Client: The target is antibiotic biosynthesis monooxygenase from Devosia sp., possibly one domain of it.

Target sequence: MSLEPVTIIARIAPKAGRTSQLREVLVAMVAPTNREAGCVVYNLHEHPGEDGPTYSFYEVWLSQAALDEHMKTAHVQGFIDRLEELVEGEIEIERIRLLNDN

Starting binder: SEEELEEILYAMAQFLKQAFAKPGGEKRVLEEYGLTEESLEALEEFLREAREEAKELGDEQFEADVEAIEIIVERLKEYLERERRR

Predicted structure:
């Protein structure tokens, strides 16, 4: 039974013409997510690119259970309801592991 | 005071979350602060009282800070139990 923290990078690309709407929705999730008991880090990044910016979250959660609870929140569900409208393709999620211990 | 308690628990929650974001957080926190099952049980009792106060105040951030510490304390107790069985 693992109680390890969960670290992920989520990458999100806007649909053509939807960049500012996507950015607005992503920014709106930051404050309520940081208020979740299981959230350690929740940082939103804008990535410049030739076809316009894309976005990523760097997230650290106390456990998989904490991440599962995050997925159930109203702020995340509201974003999920608009994925087809705002996001090109799928959200790309990588689980990563911190190697340094200082 | 209530304000001082909220500030202390906020700081504690942030500190513990940061420690647990790295591998081996349980061992590091237990060893650095000399925590035992007895001290963890005392902390749990204190957190129950703090949670009741947070509910009475209707302070969502205060309640979240208490809950974060409760989650971490439960993990520390589980870690100690596993270490005793080795």
């Amino acid at each position: 039974m693992s109680l390890e923290p969960v670290t992920i990078i989520a990458r999100i690309a806007p649909k053509a013409g939807r960049t500012s709407q996507l950015r607005e929705v992503l920014v709106a999730m930051v404050a309520p997510t940081n208020r979740e008991a299981g959230c350690v880090v929740y940082n939103l990044h804008e990535h410049p690119g030739e076809d316009g910016p894309t976005y990523s979250f760097y997230e650290v959660w106390l456990s998989q259970a904490a991440l599962d609870e995050h997925m159930k929140t109203a702020h995340v569900q509201g974003f999920i309801d608009r994925l087809e409208e705002l996001v090109e393709g799928e959200i790309e999620i990588e689980r990563i592991r911190l190697l340094n211990d200082n | 005071s209530e304000e001082e308690l909220e500030e202390i628990l906020y700081a504690m929650a942030q500190f513990l979350k940061q420690a647990f974001a790295k591998p081996g957080g349980e061992k590091r926190v237990l060893e650095e602060y000399g925590l035992t099952e007895e001290s963890l049980e005392a902390l749990e009792e204190f957190l129950r009282e703090a949670r009741e106060e947070a509910k009475e105040l209707g302070d969502e951030q205060f309640e979240a800070d208490v809950e974060a510490i409760e989650i971490i304390v439960e993990r520390l107790k589980e870690y100690l139990e596993r270490e005793r069985r080795r």

Consultant: All structures and binding outcomes here are predicted from modeled complexes, not measured.

Client: The first mutant has E to P at position 26 and R to K at position 28. The old residues graze the target's L3 and D101, respectively. Does it retain, exceed or fall short of the starting design's binding?

Consultant: It is predicted to exceed it, so both substitutions carry forward. K28 forms a salt bridge with D101, a plausible source of the gain, while P26 makes no lasting contact. Binder F20 gains the target's L62 and binder P23 gains L99 and N100, though binder K22 loosens its hold.

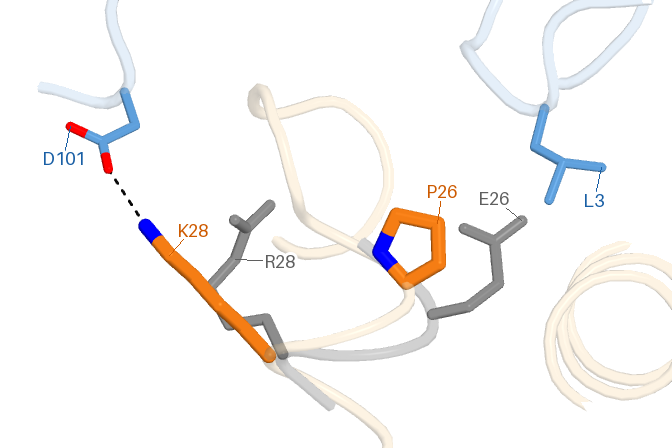
E to P at position 26 and R to K at position 28 near target L3 and D101, with old side chains gray, new ones orange and target residues blue. Dashes in these pictures mark polar contacts in a single prediction; the discussion ignores those that don't recur across predictions.

Client: How do K to Y at position 17 and P to Q at position 23 alter recognition? K17 hydrogen-bonds to the target's backbone at A37 and C39, and P23 rests against target residues L98 to D101.

Consultant: Predicted recognition worsens sharply, with no reliable binding arrangement. Tyrosine probably cannot replace lysine's amine against backbone carbonyls, though losing the proline may also matter.

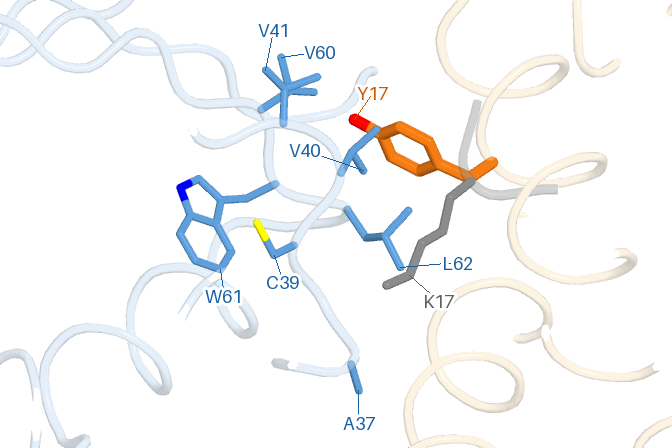
K to Y at position 17, overlaid on the earlier pose, near target A37, C39 and V40.

Client: Would I to F at position 72 with R to T at position 75 be a gain or a loss? I72 touches the target's L62, and R75 hydrogen-bonds to its backbone at S2 and L3.

Consultant: A large predicted loss, leaving the binder's placement uncertain. Phenylalanine may crowd L62, and beta-branched threonine suits helices poorly.

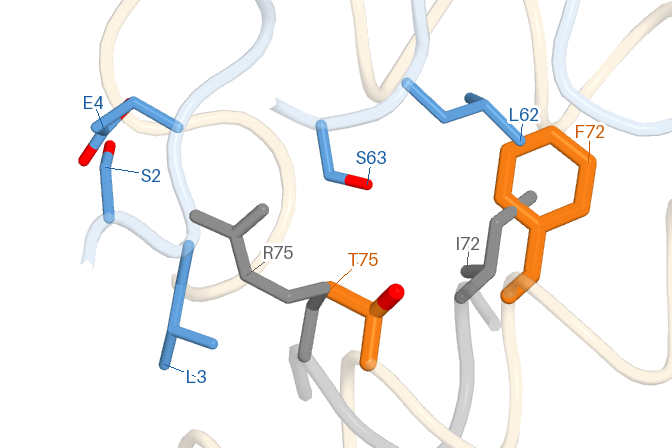
I to F at position 72 and R to T at position 75 near target S2, L3 and L62.

Client: What are A to P at position 11 and A to L at position 21 likely to do to binding? A11 has no lasting target contact, while A21 skims the target's P5, V40, V60 and L98.

Consultant: Likely diminish it, and no dependable complex is predicted. Proline could kink the first helix, or leucine could overfill the space at 21.

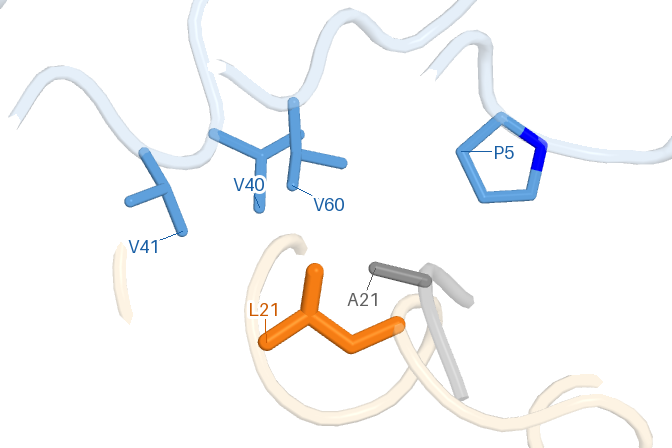
A to L at position 21 near target P5, V40 and V60.

Client: Would A to Y at position 21 with Q to E at position 61 be preferred over the best design so far? A21 skims that same hydrophobic patch, and Q61 grazes the target's R35.

Consultant: No, the best design so far is predicted to bind better. Y21 lies against the target's V40, V60 and L98, and E61 against R35, but binder R82 loses its hydrogen bond to the target's M1. The ring may push the binder slightly out of place.

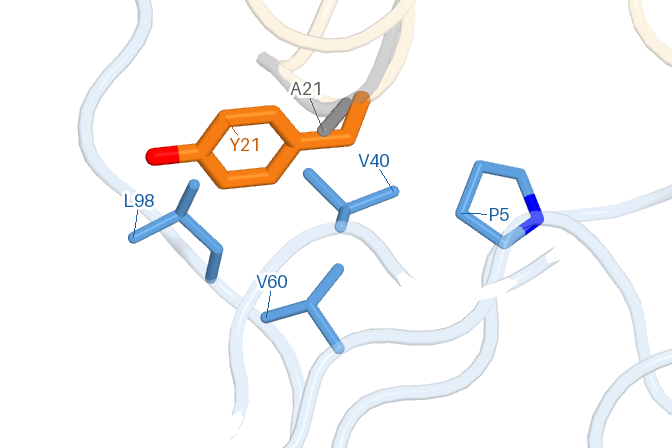
A to Y at position 21 near target P5, V40, V60 and L98.

Client: Take I to P at position 71 and R to K at position 75. I71 contacts the target's L62, and R75 its S2 and L3. Is binding retained, exceeded or reduced?

Consultant: Predicted binding falls short, without a trustworthy pose. Proline inside the fourth helix is the likelier culprit, since it disrupts helical hydrogen bonding.

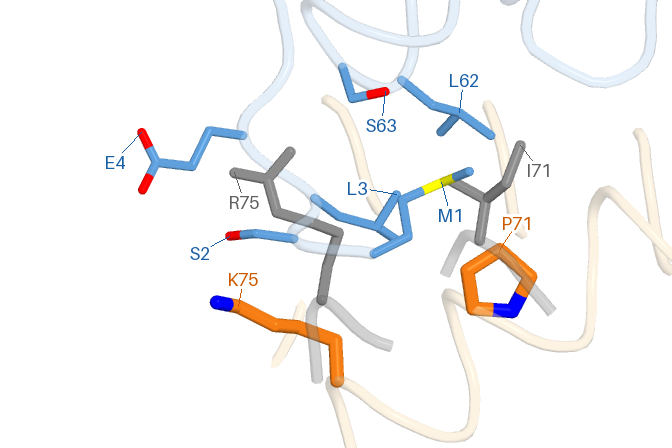
I to P at position 71 and R to K at position 75 near target S2, L3 and L62.

Client: How does recognition change with A to V at position 21 and S to D at position 39? A21 sits by the target's V40 and V60, and binder S39 makes no stable target contact.

Consultant: It worsens greatly in the prediction, and the docking is unreliable. Every larger residue tried at 21 accompanies a loss, suggesting limited room, though none is tested alone.

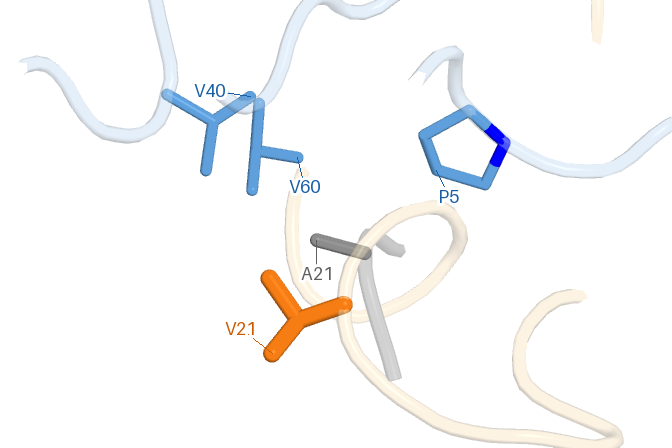
A to V at position 21, overlaid on the earlier pose, near target P5, V40 and V60.

Client: Is Q to P at position 18 with Q to A at position 61 a gain or a loss? These glutamines only brush the target's V40 and R35, respectively.

Consultant: Neither one: predicted binding is about the same, and the substitutions are not kept. P18 still brushes V40, A61 leaves R35, and binder A21 settles against the target's P5 and V40. Both glutamines seem peripheral.

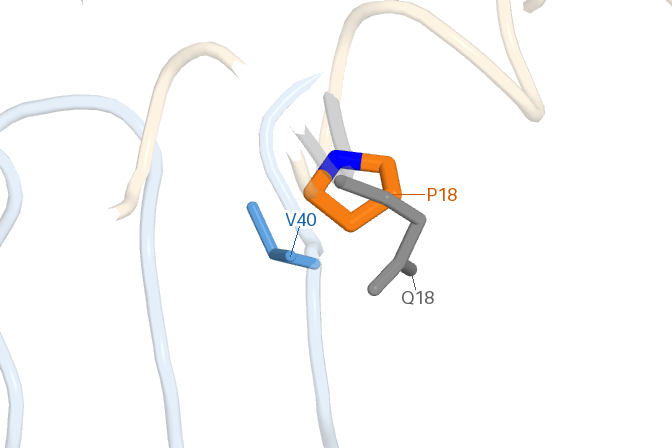
Q to P at position 18 near target V40.

Client: What's the likely effect of K to H at position 17 and R to Q at position 75? Both old residues hydrogen-bond to the target's backbone, K17 at A37 and C39, R75 at S2 and L3.

Consultant: Likely much weaker binding, with no convincing modeled complex. Histidine is shorter than lysine and mostly uncharged, so it may miss those carbonyls.

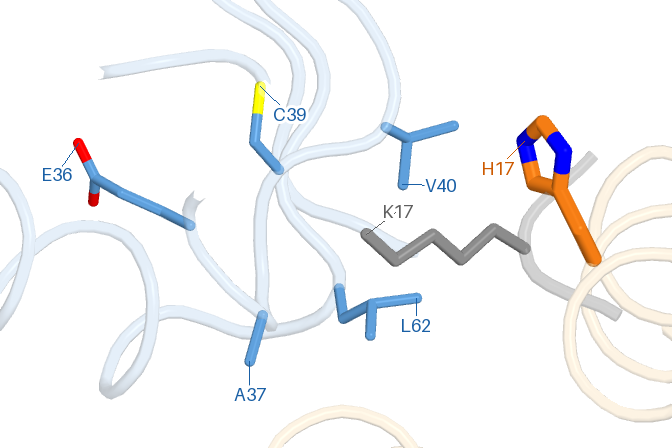
K to H at position 17, overlaid on the earlier pose, near target A37, C39 and V40.

Client: Would K to N at position 17 with R to T at position 75, replacing those same backbone partners, be preferred?

Consultant: No, the best design so far is predicted to bind far better, and this mutant finds no settled position. Asparagine can donate hydrogen bonds but probably lacks the reach. Threonine's share is unclear.

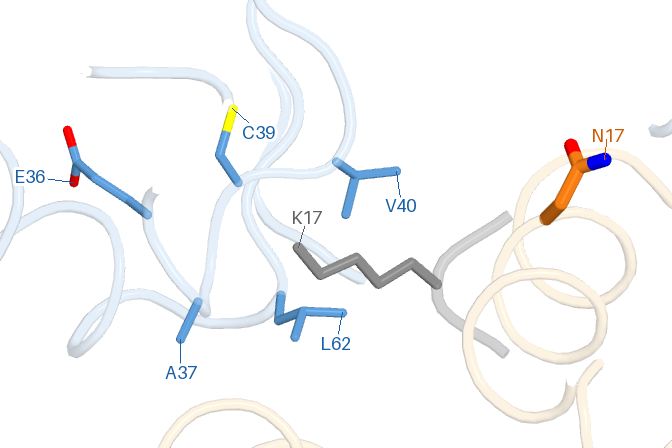
K to N at position 17, overlaid on the earlier pose, near target A37, C39 and V40.

Client: Consider A to S at position 64 and R to A at position 75. A64 lightly touches the target's R35 and A37, while R75 bonds to S2 and L3. Does this retain, exceed or fall short of the best design so far?

Consultant: It exceeds it in the prediction, and both substitutions carry forward. The S64 hydroxyl hydrogen-bonds to the backbone of R35 and A37, plausibly driving the gain. Helix-friendly A75 still touches L3, although binder Y79 and R82 lose it. Arginine is thus dispensable here, so the earlier losses may reflect the partner substitutions or the particular replacements.

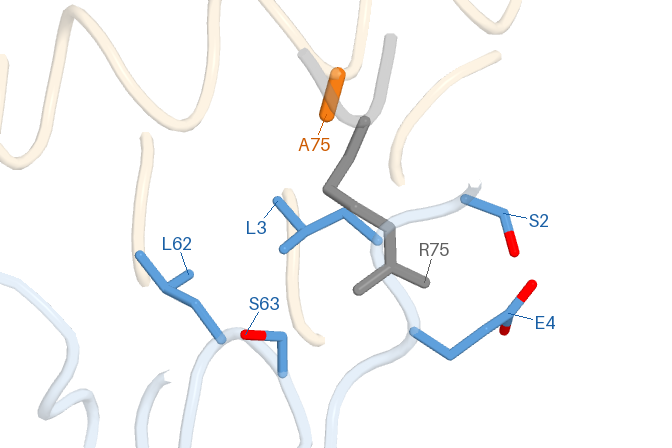
R to A at position 75 near target S2 and L3.

Client: How do K to W at position 17 and F to Y at position 20 affect recognition? K17 bonds to the target's A37 and C39, and F20 lies against its P5 and L62.

Consultant: Modeled recognition is far worse, with no credible pose. Losing lysine's amine is again the main suspect, though tyrosine also brings a hydroxyl into a hydrophobic spot.

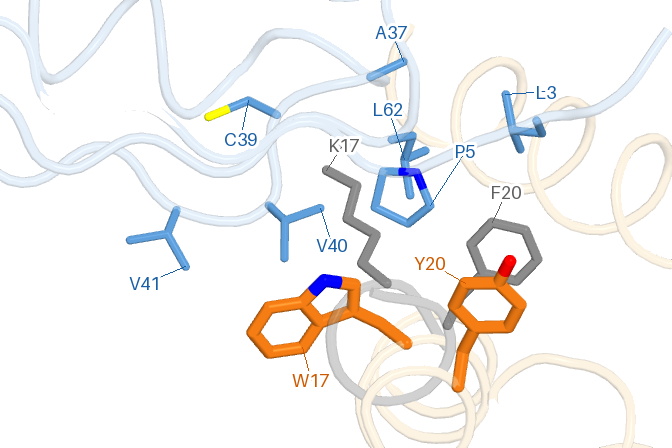
K to W at position 17 and F to Y at position 20, overlaid on the earlier pose, near target P5, A37, C39 and L62.

Client: Would A to I at position 68 and I to Q at position 71 be a gain or a loss? A68 sits against the target's A37, and I71 against its L62.

Consultant: A heavy predicted loss, and the placement is doubtful. Isoleucine may crowd A37, while polar glutamine is probably a poor partner for L62.

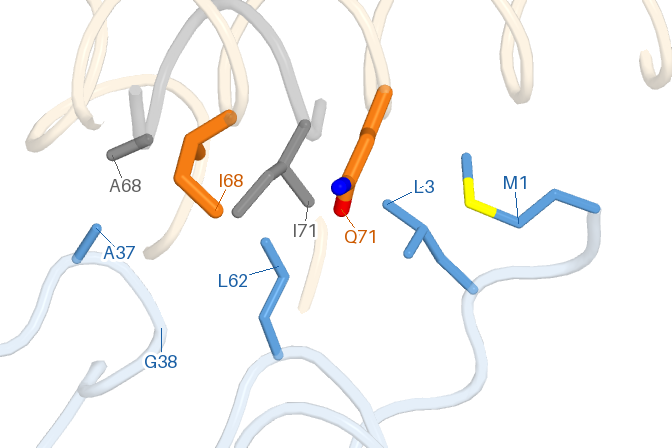
A to I at position 68 and I to Q at position 71 near target A37 and L62.

Client: What are F to W at position 20 and I to W at position 71 likely to do? Both old residues touch the target's L62, and F20 also meets its P5.

Consultant: Likely enhance binding greatly, so both carry forward. W20 covers the target's L3, P5 and L62 and hydrogen-bonds to the L62 backbone, while W71 spans M1, L62 and S63. Binder E74 gains M1, and Y79 and R82 regain L3, though A21 and A75 loosen. The broad rings probably bury more hydrophobic surface, but their contributions cannot be separated.

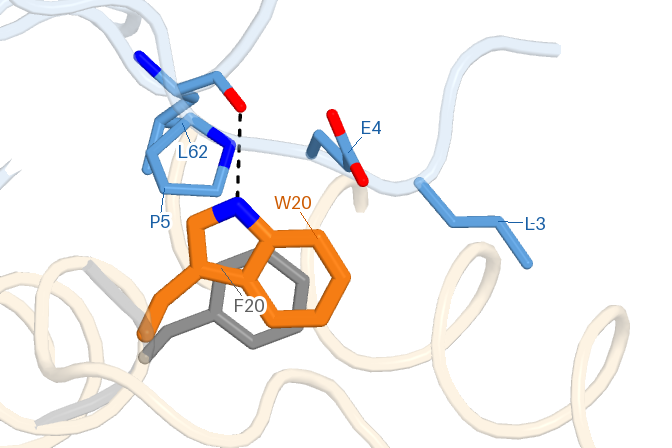
F to W at position 20 near target L3, P5 and L62.

Client: Would K to R at position 22 with K to Y at position 28 be preferred? K22 grazes the target's L98, D101 and N102, and K28 forms the salt bridge with D101.

Consultant: No, the best design so far has better predicted binding. R22 hydrogen-bonds to the D101 backbone and touches N102, but Y28 has no stable contact. The new bond apparently cannot repay the lost charge pair.

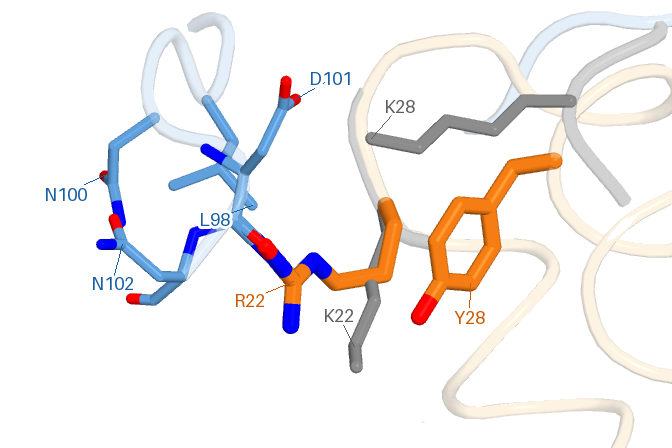
K to R at position 22 and K to Y at position 28 near target D101 and N102.

Client: With E to L at position 4 and W to A at position 71, is binding retained, exceeded or reduced? Binder E4 has no regular target contact, while W71 covers the target's M1, L62 and S63.

Consultant: Predicted binding falls far short, with no secure pose. Alanine presumably leaves bare the surface that tryptophan covers.

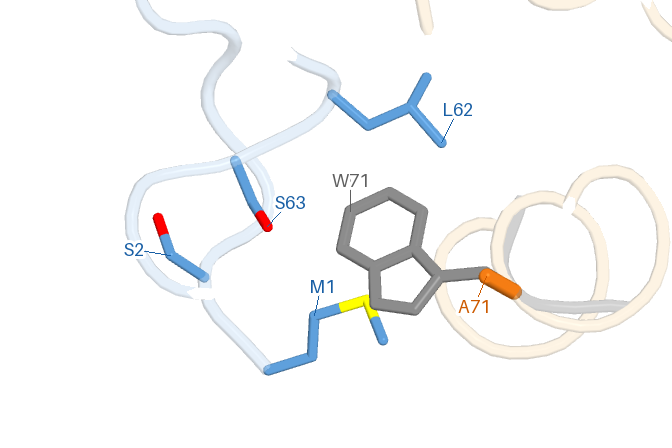
W to A at position 71 near target M1, L62 and S63.

Client: How do A to V at position 75 and Y to R at position 79 alter recognition? A75 skims the target's M1 and L3, and Y79 leans on L3.

Consultant: Predicted recognition worsens sharply. V75 contacts L3 and R79 forms a salt bridge with the target's E4, but binder W20 loses L3, and W71 and E74 lose M1. The pair seems to dislodge the target's N-terminus from the tryptophans.

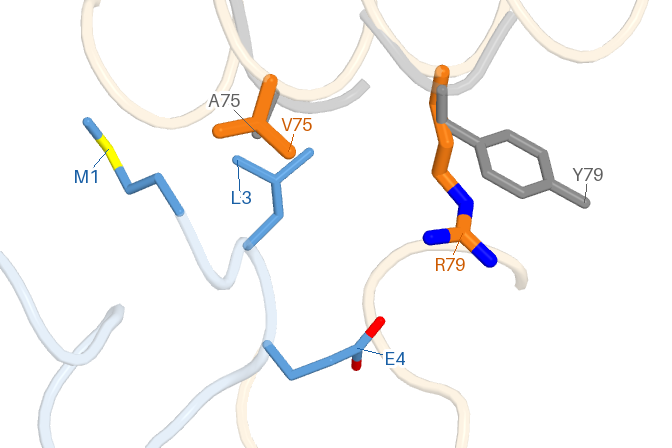
A to V at position 75 and Y to R at position 79 near target M1, L3 and E4.

Client: Is A to R at position 68 with W to V at position 71 a gain or a loss? A68 meets the target's A37, and W71 its M1, L62 and S63.

Consultant: A large predicted loss, with no reliable docking. Arginine may not fit beside A37, and valine lacks tryptophan's breadth.

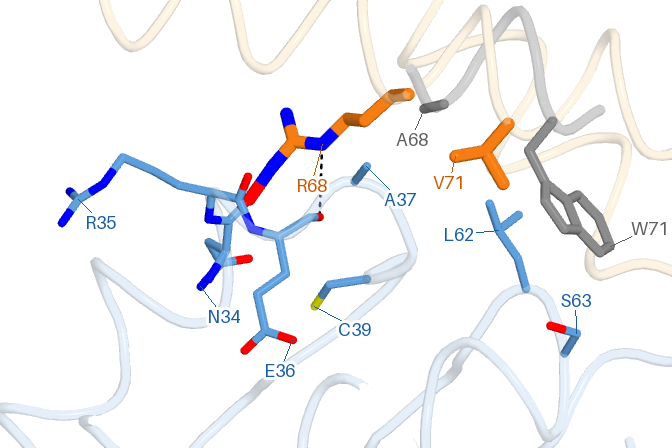
A to R at position 68 and W to V at position 71 near target A37, L62 and S63.

Client: Which design is best overall?

Consultant: The mutant that introduces both tryptophans, predicted to bind far better than the start, with a confidently modeled interface. It carries W20, P26, K28, S64, W71 and A75.

Final binder: SEEELEEILYAMAQFLKQAWAKPGGPKKVLEEYGLTEESLEALEEFLREAREEAKELGDEQFESDVEAIEWIVEALKEYLERERRR

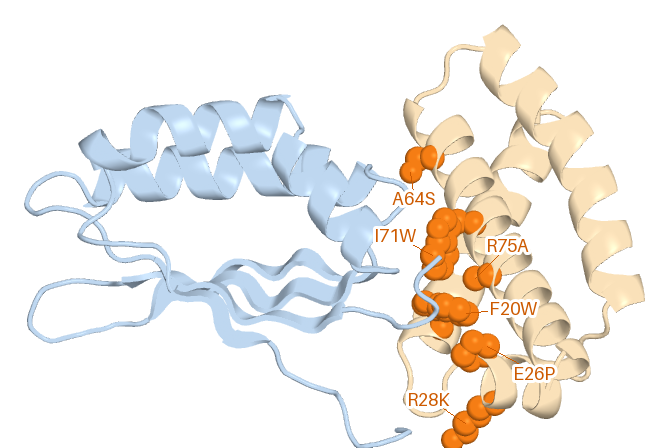
The whole final complex, with the target pale blue, the binder pale orange and side chains that differ from the start as orange spheres.

Client: What does this target want from a binder?

Consultant: The predictions favor broad aromatic rings at binder positions 20 and 71, covering the target's M1, L3, P5 and L62, with I72 and Y79 alongside. They favor lysine at 17 and serine at 64 to bond with the target's backbone at R35, A37 and C39. At the target's C-terminal tail, they favor binder P23 for close contact and K28 to pair with D101.

Alanine appears to suit binder positions 21, 68 and 75. The predictions argue against adding bulk at 21 or 68, replacing K17, placing small or polar residues at 71, and putting proline mid-helix. Since the substitutions all come in pairs, each single-position preference remains an inference.